Mutating a nanobody against 3-isopropylmalate dehydratase

The target is 3-isopropylmalate dehydratase from the Terrabacteria group.

Target sequence: MILEGAAVVIRQDNIDTDVLYPGSYLNIADPEQMKPYLFEGLDPSLRDQLGRPTILVVGENFGTGSSREHVPHAMLAWGIRCVLGKSFARIFYRNCINLGLPAIVCPEAVDAAEPGVTVRIDTDTGTVHVGDATFQAVPLPSFMRDMLASGGLVDWARRRLAEAG

Starting nanobody, numbered sequentially rather than by an antibody scheme: QVQLQESGGGLVQAGGSLRLSCAASGITLSKNIMAWYRQTPGKQRERIAIITPDGKTEYVDSVKGRFTISRDDAKNTMYLQMNSLIPEDTAVYYCNLMVSEGYLTDDFWGRGTQVTVSS

The two are predicted to dock like this:
Amino acid sequence: MILEGAAVVIRQDNIDTDVLYPGSYLNIADPEQMKPYLFEGLDPSLRDQLGRPTILVVGENFGTGSSREHVPHAMLAWGIRCVLGKSFARIFYRNCINLGLPAIVCPEAVDAAEPGVTVRIDTDTGTVHVGDATFQAVPLPSFMRDMLASGGLVDWARRRLAEAG
Amino acid sequence: QVQLQESGGGLVQAGGSLRLSCAASGITLSKNIMAWYRQTPGKQRERIAIITPDGKTEYVDSVKGRFTISRDDAKNTMYLQMNSLIPEDTAVYYCNLMVSEGYLTDDFWGRGTQVTVSS
């Protein structure tokens, strides 16, 4: 599938989930209600670049710290189509895939992306377009691509049960 | 098995100093990114200091110039030297170890040590 959006770029490495979504609002269950808190401890003004289809471009070790599913929930609610990074904390990576938010590793594309540039990602081929430049992402296993195409773990599991039955 | 054990917390008068230690077993600290976090009652947990394998350090503004993160590779131990303490530094302090495997990173945590700064 094709993911396309304007780049929002966060250059800082080692960003932890506590600055991405505050722990005092973990009891919120509705992703629409989570939106005002995304990036609150990092840079709230980043939210001014959201509201249109967006590719979030990040550095190394993005999403370290505590597990916080609220982060990918809020990102999806804002219209972030994909997180394109150099590397990810494993728990953040798993939370993204499970919730149907693609997390793609392509360090060269991250270095090339500037704020507002159009980024287009073909998740089937791993091809990443940053403006006129083309890069190849680190491959995803086929079951992860299937989960993303289904909209996450819950929807993927429903499809598998319906196919079996 | 990776284990992190914090020590050095306690009660101290304002203006005083403490040195926190985080001893690691089951892994070599010097090849990994490490950090100190703290959580005050009623506030969000925050990362206050980070040290990279090449020894680069970063601090949040509230502790910069007062706290120093360091590492003793021979003892496989990370430290936080805390000087000029103020009552606002009262919190539970946690050590954090970030271990990379390819493009993915795992977090390991200590159980925390209480620091209380009296006025």
């Amino acid at each position: 599938m094709i993911l396309e959006g304007a780049a929002v770029v966060i250059r800082q490495d080692n960003i932890d989930t506590d600055v991405l979504y505050p722990g005092s609002y973990l009891n919120i269950a509705d992703p629409e209600q989570m939106k005002p808190y995304l990036f609150e401890g990092l840079d709230p003004s980043l939210r001014d670049q959201l509201g249109r289809p967006t590719i979030l471009v990040v550095g190394e070790n993005f999403g370290t710290g505590s597990s916080r599913e609220h982060v990918p929930h809020a990102m999806l609610a804002w219209g972030i189509r994909c997180v394109l990074g150099k590397s990810f904390a494993r728990i953040f990576y798993r939370n993204c895939i499970n919730l149907g938010l693609p997390a793609i590793v392509c360090p060269e594309a991250v270095d090339a992306a500037e704020p507002g540039v159009t980024v287009r990602i073909d998740t089937d081929t791993g091809t990443v377009h940053v403006g006129d430049a083309t890069f190849q992402a680190v491959p995803l296993p086929s079951f992860m691509r299937d989960m993303l195409a289904s909209g996450g773990l819950v929807d993927w599991a429903r499809r598998r049960l319906a196919e079996a039955g | 098995q990776v284990q992190l054990q914090e020590s050095g917390g306690g009660l101290v008068q304002a203006g005083g100093s403490l040195r926190l230690s985080c001893a690691a077993s089951g892994i070599t600290l010097s090849k990994n990114i490490m950090a100190w976090y703290r959580q005050t009652p009623g506030k969000q947990r925050e990362r206050i200091a980070i040290i990279t394998p090449d020894g680069k350090t970063e601090y949040v503004d509230s502790v910069k110039g007062r706290f120093t993160i360091s590492r003793d590779d021979a003892k496989n131990t990370m430290y936080l030297q805390m000087n000029s303490l103020i009552p606002e530094d009262t919190a539970v302090y946690y050590c954090n170890l970030m271990v990379s495997e390819g493009y993915l990173t795992d977090d390991f945590w200590g159980r925390g040590t209480q620091v209380t700064v009296s006025s």

All structures and binding effects described here are computed predictions, not measurements.

1. The first mutant, p.Glu101Trp in CDR3, ranks about the same as the starting nanobody, which remains the working design. Binder Glu101 forms a salt bridge with target Arg90, whereas tryptophan only grazes that arginine. Losing the charge pair has no clear cost, which suggests that this particular bridge contributes little.

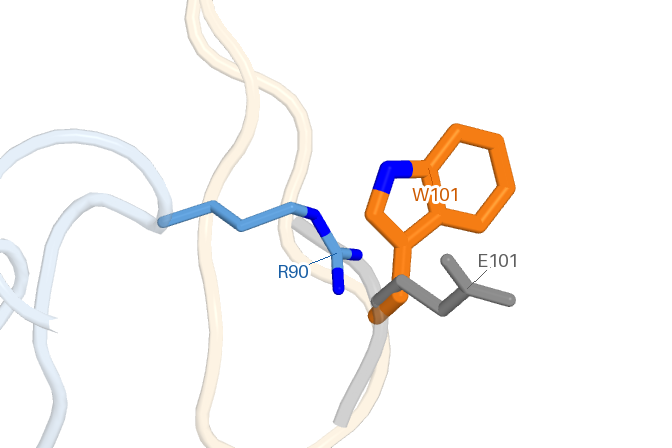
Close-up of p.Glu101Trp, with the old side chain in gray, the new one in orange and target Arg90 in blue. These views use one predicted model apiece and draw its polar contacts as dashes; the discussion ignores those that don't recur across predictions.

2. With p.Asp106Lys, also in CDR3, predicted affinity falls sharply. Binder Asp106 lies against target Arg90 and makes its own salt bridge to it. The mutant cannot be placed reliably on the target, so its contacts are unknown, but lysine would plausibly turn an attraction into a repulsion between positive charges.

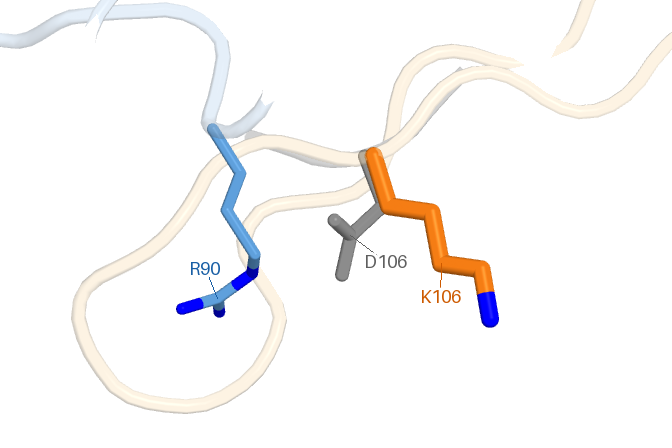
The p.Asp106Lys mutant laid onto the earlier design's pose, beside target Arg90.

3. The neighboring mutation p.Asp107Tyr ranks worse than the working design. Tyrosine keeps the hydrogen bond that aspartate makes to the backbone of target Gly65 and adds packing against target Thr64, Gly65 and Ala89. Binder framework residue Gln44 also gains hydrogen bonds to the target's Gly23 backbone and Arg68. These additions do not explain the decline, and they show that a longer list of contacts need not mean a better design.

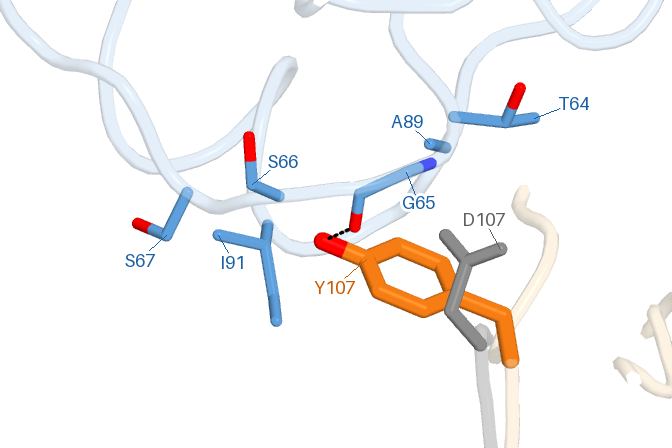
Close-up of p.Asp107Tyr with target residues including Thr64, Gly65 and Ala89.

4. The double mutant p.Glu101Val/p.Asp107Glu is predicted to bind more tightly and becomes the working design. Binder Val101 gives up the salt bridge and only brushes target Arg90. Binder Glu107, one methylene longer than aspartate, keeps the charge and the hydrogen bond to the target's Gly65 backbone while also resting against Thr64. The extra reach may help, but neither mutation is tested alone, so the gain belongs to the pair.

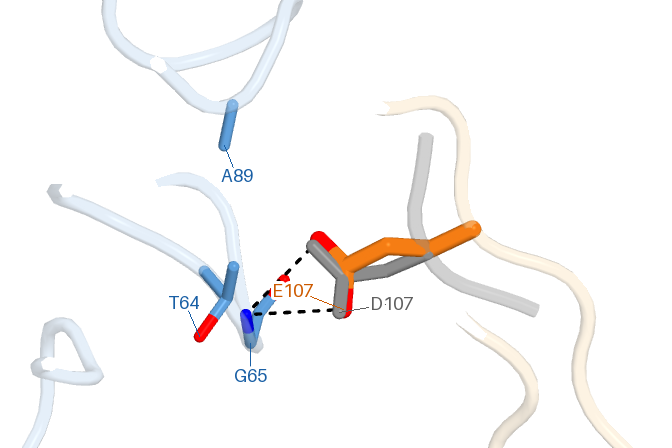
The p.Asp107Glu mutation with target Thr64, Gly65 and Ala89.

5. For p.Tyr103Arg/p.Leu104Trp in CDR3, the predicted effect is strongly negative. Like the tyrosine, binder Arg103 shares a backbone hydrogen bond with target Phe88 and contacts target Val105 and Val138. Binder Trp104 keeps leucine's contacts with target Phe88, Arg90 and Tyr93 and adds Val105, but binder Asp106 loses its packing against Arg90. A charge beside two valines or an oversized ring could be responsible, and this mutant cannot separate them.

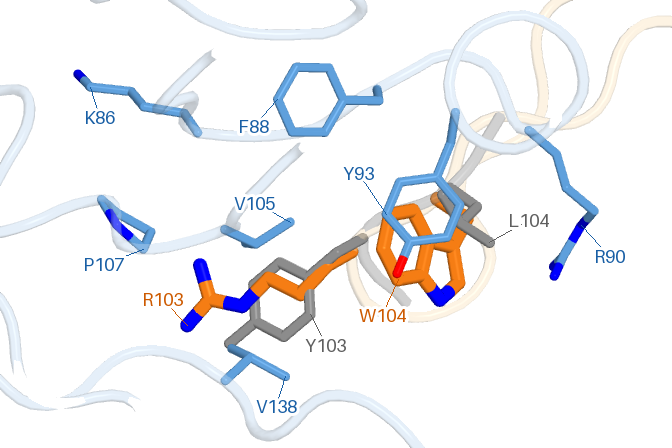
Close-up of p.Tyr103Arg/p.Leu104Trp with target residues including Phe88, Arg90, Tyr93, Val105 and Val138.

6. Predicted affinity falls with p.Tyr103Met. Methionine preserves the backbone bond to target Phe88 and the contacts with target Val105 and Val138, and it also reaches target Tyr93. Elsewhere, binder Arg47 loses a salt bridge with target Asp16. That loss may matter, or a rigid aromatic ring may suit this nonpolar patch better than a flexible chain does.

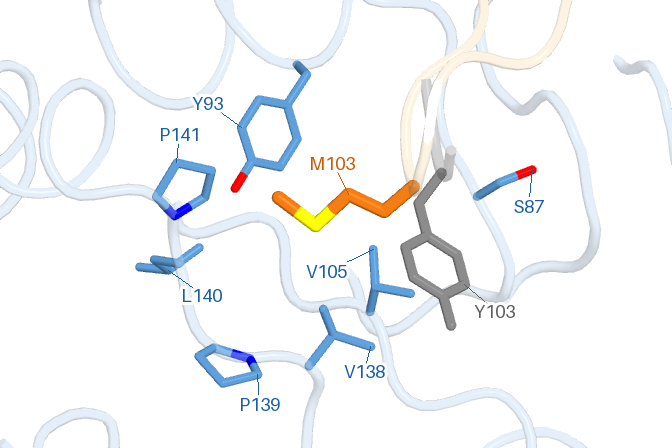
The p.Tyr103Met mutation among target residues including Tyr93, Val105 and Val138.

7. The mutant p.Leu104Glu ranks far worse. In the working design, binder Leu104 nestles against target Phe88, Arg90 and Tyr93, while the mutant yields no trustworthy complex. An acid might look attractive near an arginine, but the two aromatic residues and the arginine's hydrocarbon stem probably favor a nonpolar partner.

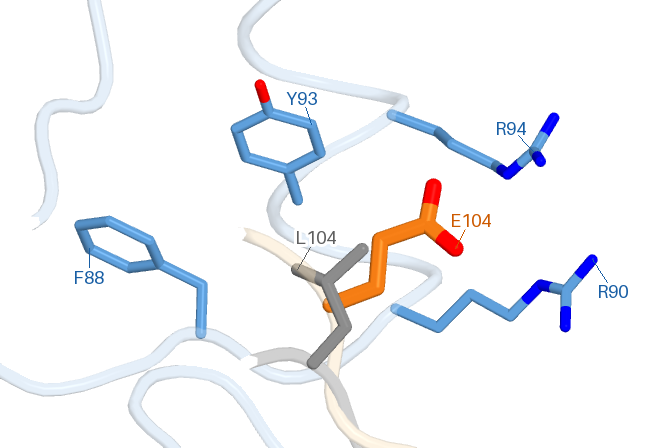
Close-up of p.Leu104Glu with target Phe88, Arg90, Tyr93 and Arg94.

8. With p.Thr105Ile in CDR3, predicted affinity is essentially unchanged, and the working design keeps threonine. Binder Thr105 touches and hydrogen-bonds to target Asn61, and its backbone pairs with the backbone of target Phe88 and Arg90. Isoleucine loses the bond to Asn61 but retains the backbone pairing and sits against target Asn61, Phe88 and Ala89. The hydroxyl seems dispensable, perhaps because the added packing compensates.

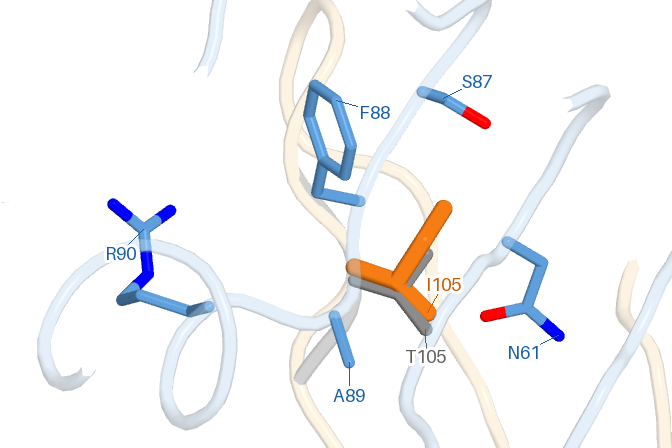
The p.Thr105Ile mutation with target Asn61, Ser87, Phe88, Ala89 and Arg90.

9. At the same position, p.Thr105Asn is predicted to bind much more weakly. No dependable binding geometry emerges, so the fate of threonine's bonds to target Asn61, Phe88 and Arg90 is unknown. Threonine and isoleucine both branch at the beta carbon, which favors an extended backbone, and asparagine does not. Shape may therefore count for more than polarity here.

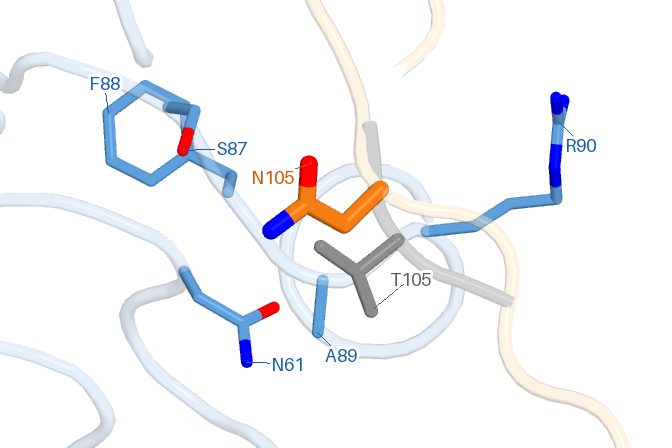
Close-up of p.Thr105Asn with target Asn61, Ser87, Phe88, Ala89 and Arg90.

10. The combination p.Leu104Phe/p.Glu107Asp has a large negative predicted effect. It places a ring where binder Leu104 meets target Phe88, Arg90 and Tyr93, and it shortens the acid that reaches target Thr64. The modelled complex is too uncertain to read, and this result alone cannot assign the loss to either mutation.

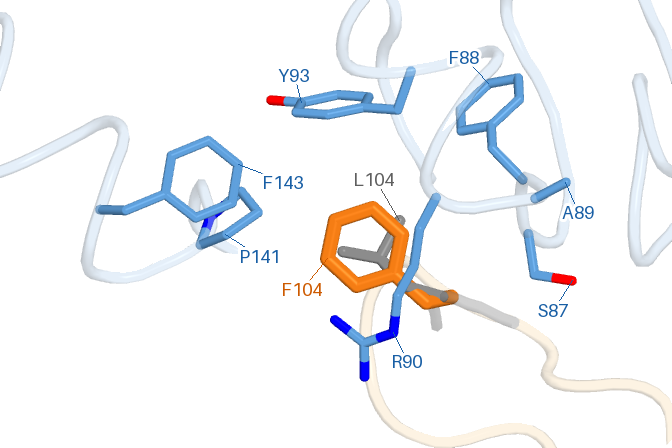
The p.Leu104Phe mutation of the pair, with target residues including Phe88, Arg90 and Tyr93.

11. On its own, p.Leu104Phe ranks far worse than the working design, again without a credible placement. The phenylalanine is thus enough to cause a large loss even with binder Glu107 intact. Being hydrophobic is apparently insufficient, and a broad, flat ring may not fit the space leucine fills beside target Phe88, Arg90 and Tyr93.

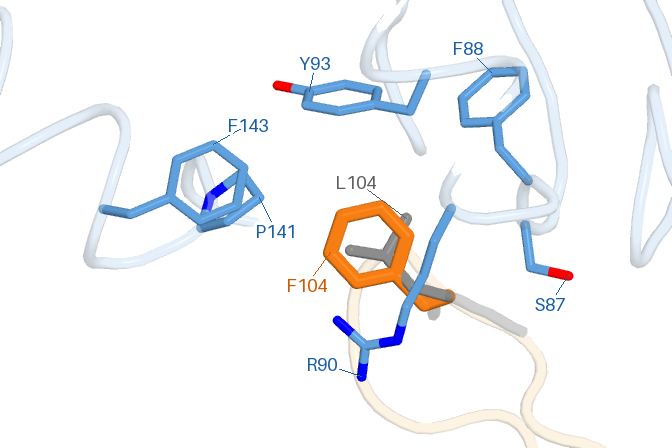
Close-up of p.Leu104Phe with target residues including Phe88, Tyr93, Pro141 and Phe143.

12. Predicted affinity falls steeply with p.Glu58Met/p.Asp106Ser, and the mutant's position on the target is unresolved. Binder Glu58, in CDR2, has only marginal contact with target Gln12, whereas binder Asp106 holds a salt bridge to target Arg90. Removing that bridge is the likelier cause, in line with mutant 2, although methionine's part cannot be excluded.

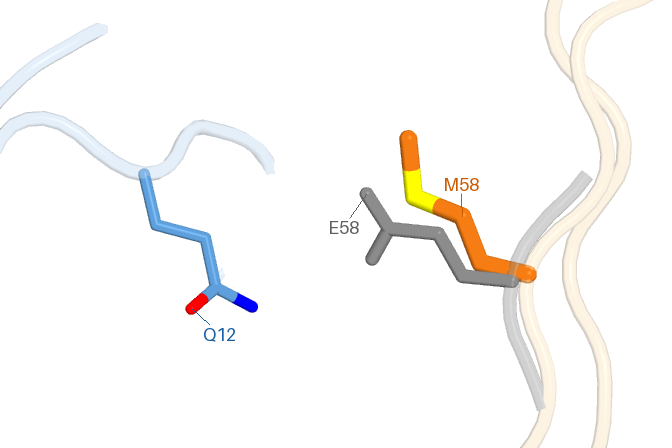
The p.Glu58Met mutation laid onto the earlier design's pose, beside target Gln12.

13. The mutant p.Leu104Lys is predicted to bind far more weakly, with no reliable structure to inspect. Lysine would bring a positive charge close to target Arg90, at the spot where leucine also meets target Phe88 and Tyr93. Since glutamate fares badly too, the site seems to disfavor either charge.

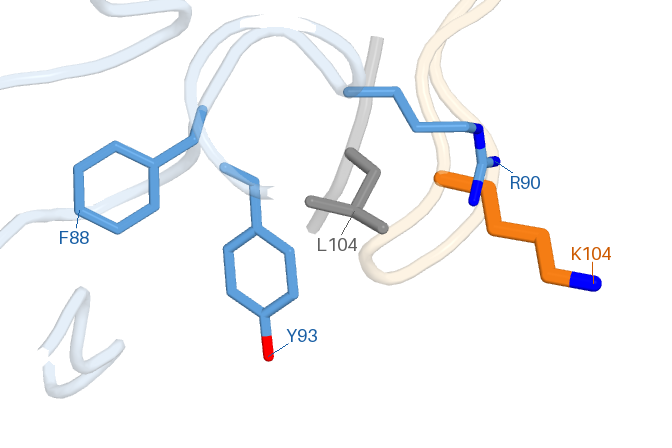
The p.Leu104Lys mutant laid onto the earlier design's pose, with target Phe88, Arg90 and Tyr93.

14. With p.Ile33Val in CDR1, predicted affinity rises, and the mutation joins the working design. Both isoleucine and the slightly smaller valine only skim target Asn14 and Asn61, so the contacts do not explain the gain. A subtle change in how the binder's loops settle is one possibility.

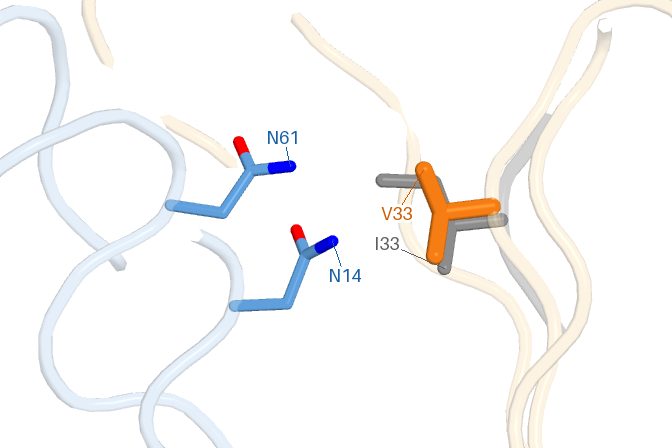
Close-up of p.Ile33Val with target Asn14 and Asn61.

15. The CDR3 pair p.Ser100Gly/p.Leu104Ile ranks far worse than the new working design and has no convincing bound arrangement. Beforehand, binder Ser100 scarcely reaches target Asn61, and binder Leu104 leans on target Arg90 and Tyr93. Glycine could loosen the loop, or isoleucine's different branching could spoil the fit, but neither is isolated here.

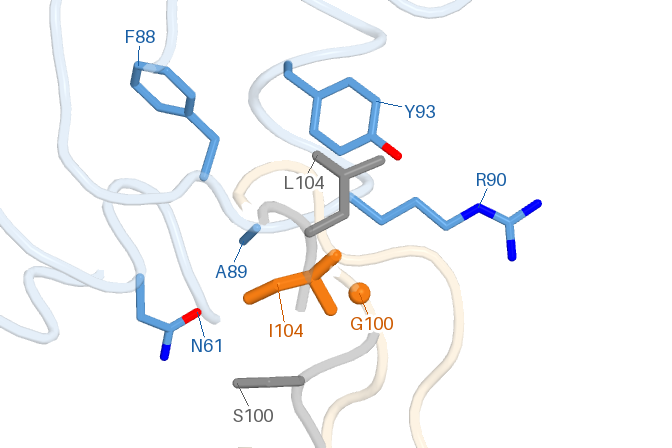
The p.Ser100Gly/p.Leu104Ile mutations with target Asn61, Phe88, Ala89, Arg90 and Tyr93.

16. For p.Val33Gln/p.Met98Asn, in CDR1 and CDR3, the predicted effect is strongly negative. Binder Gln33 turns valine's faint contact with target Asn14 into packing and a hydrogen bond. Binder Asn98 trades methionine's packing against target Thr64 for hydrogen bonds to target Asn61 and Thr64, while binder Glu107 gains a bond to Thr64 and contact with target Gly65. Polar groups must shed water to enter an interface, and these new bonds may not repay that cost.

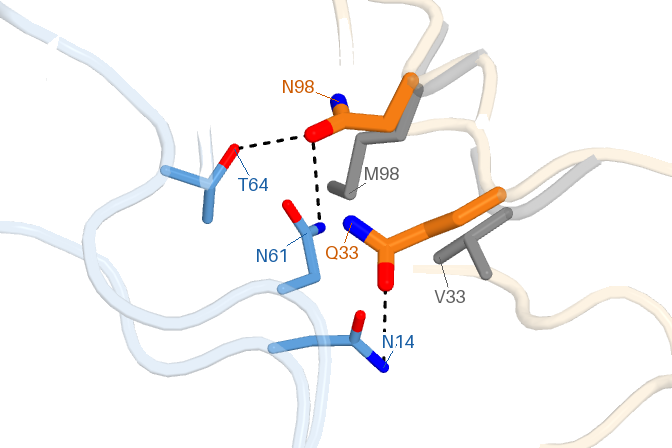
Close-up of p.Val33Gln/p.Met98Asn with target Asn14, Asn61 and Thr64.

The best design overall is mutant 14, which carries p.Ile33Val/p.Glu101Val/p.Asp107Glu. It ranks far better than the starting nanobody, and its interface is predicted with confidence.

Final sequence: QVQLQESGGGLVQAGGSLRLSCAASGITLSKNVMAWYRQTPGKQRERIAIITPDGKTEYVDSVKGRFTISRDDAKNTMYLQMNSLIPEDTAVYYCNLMVSVGYLTDEFWGRGTQVTVSS

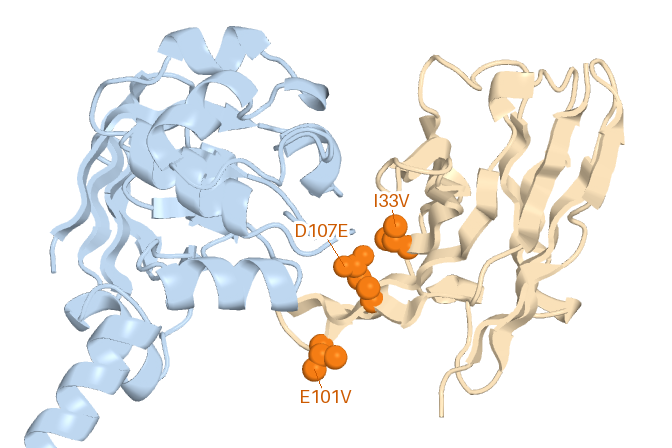
The whole final complex, with the target in pale blue, the binder in pale orange and the side chains that differ from the start as orange spheres.

The predictions favor a binder whose CDR3 residues 103 to 107 carry the interface, with backbone pairing to target Phe88 and Arg90. On the binder, they prefer tyrosine at 103 against the target's valines, leucine at 104, and beta-branched threonine or isoleucine at 105. They also favor aspartate at 106 facing target Arg90, glutamate at 107 together with valine at 101, and a small nonpolar valine at 33. Around this core, binder Met98 meets target Thr64, binder Tyr37 and Trp109 meet target Gly65, and binder Arg47 and Ile50 engage target Asn14, though none of these is tested singly.

The predictions argue against a charge or a bulky ring at binder position 104, methionine at 103, asparagine at 105, loss of the acid at 106, tyrosine at 107, and polar amides at 33 and 98 together. In these models, preserving the fit of the CDR3 core appears to matter more than adding contacts.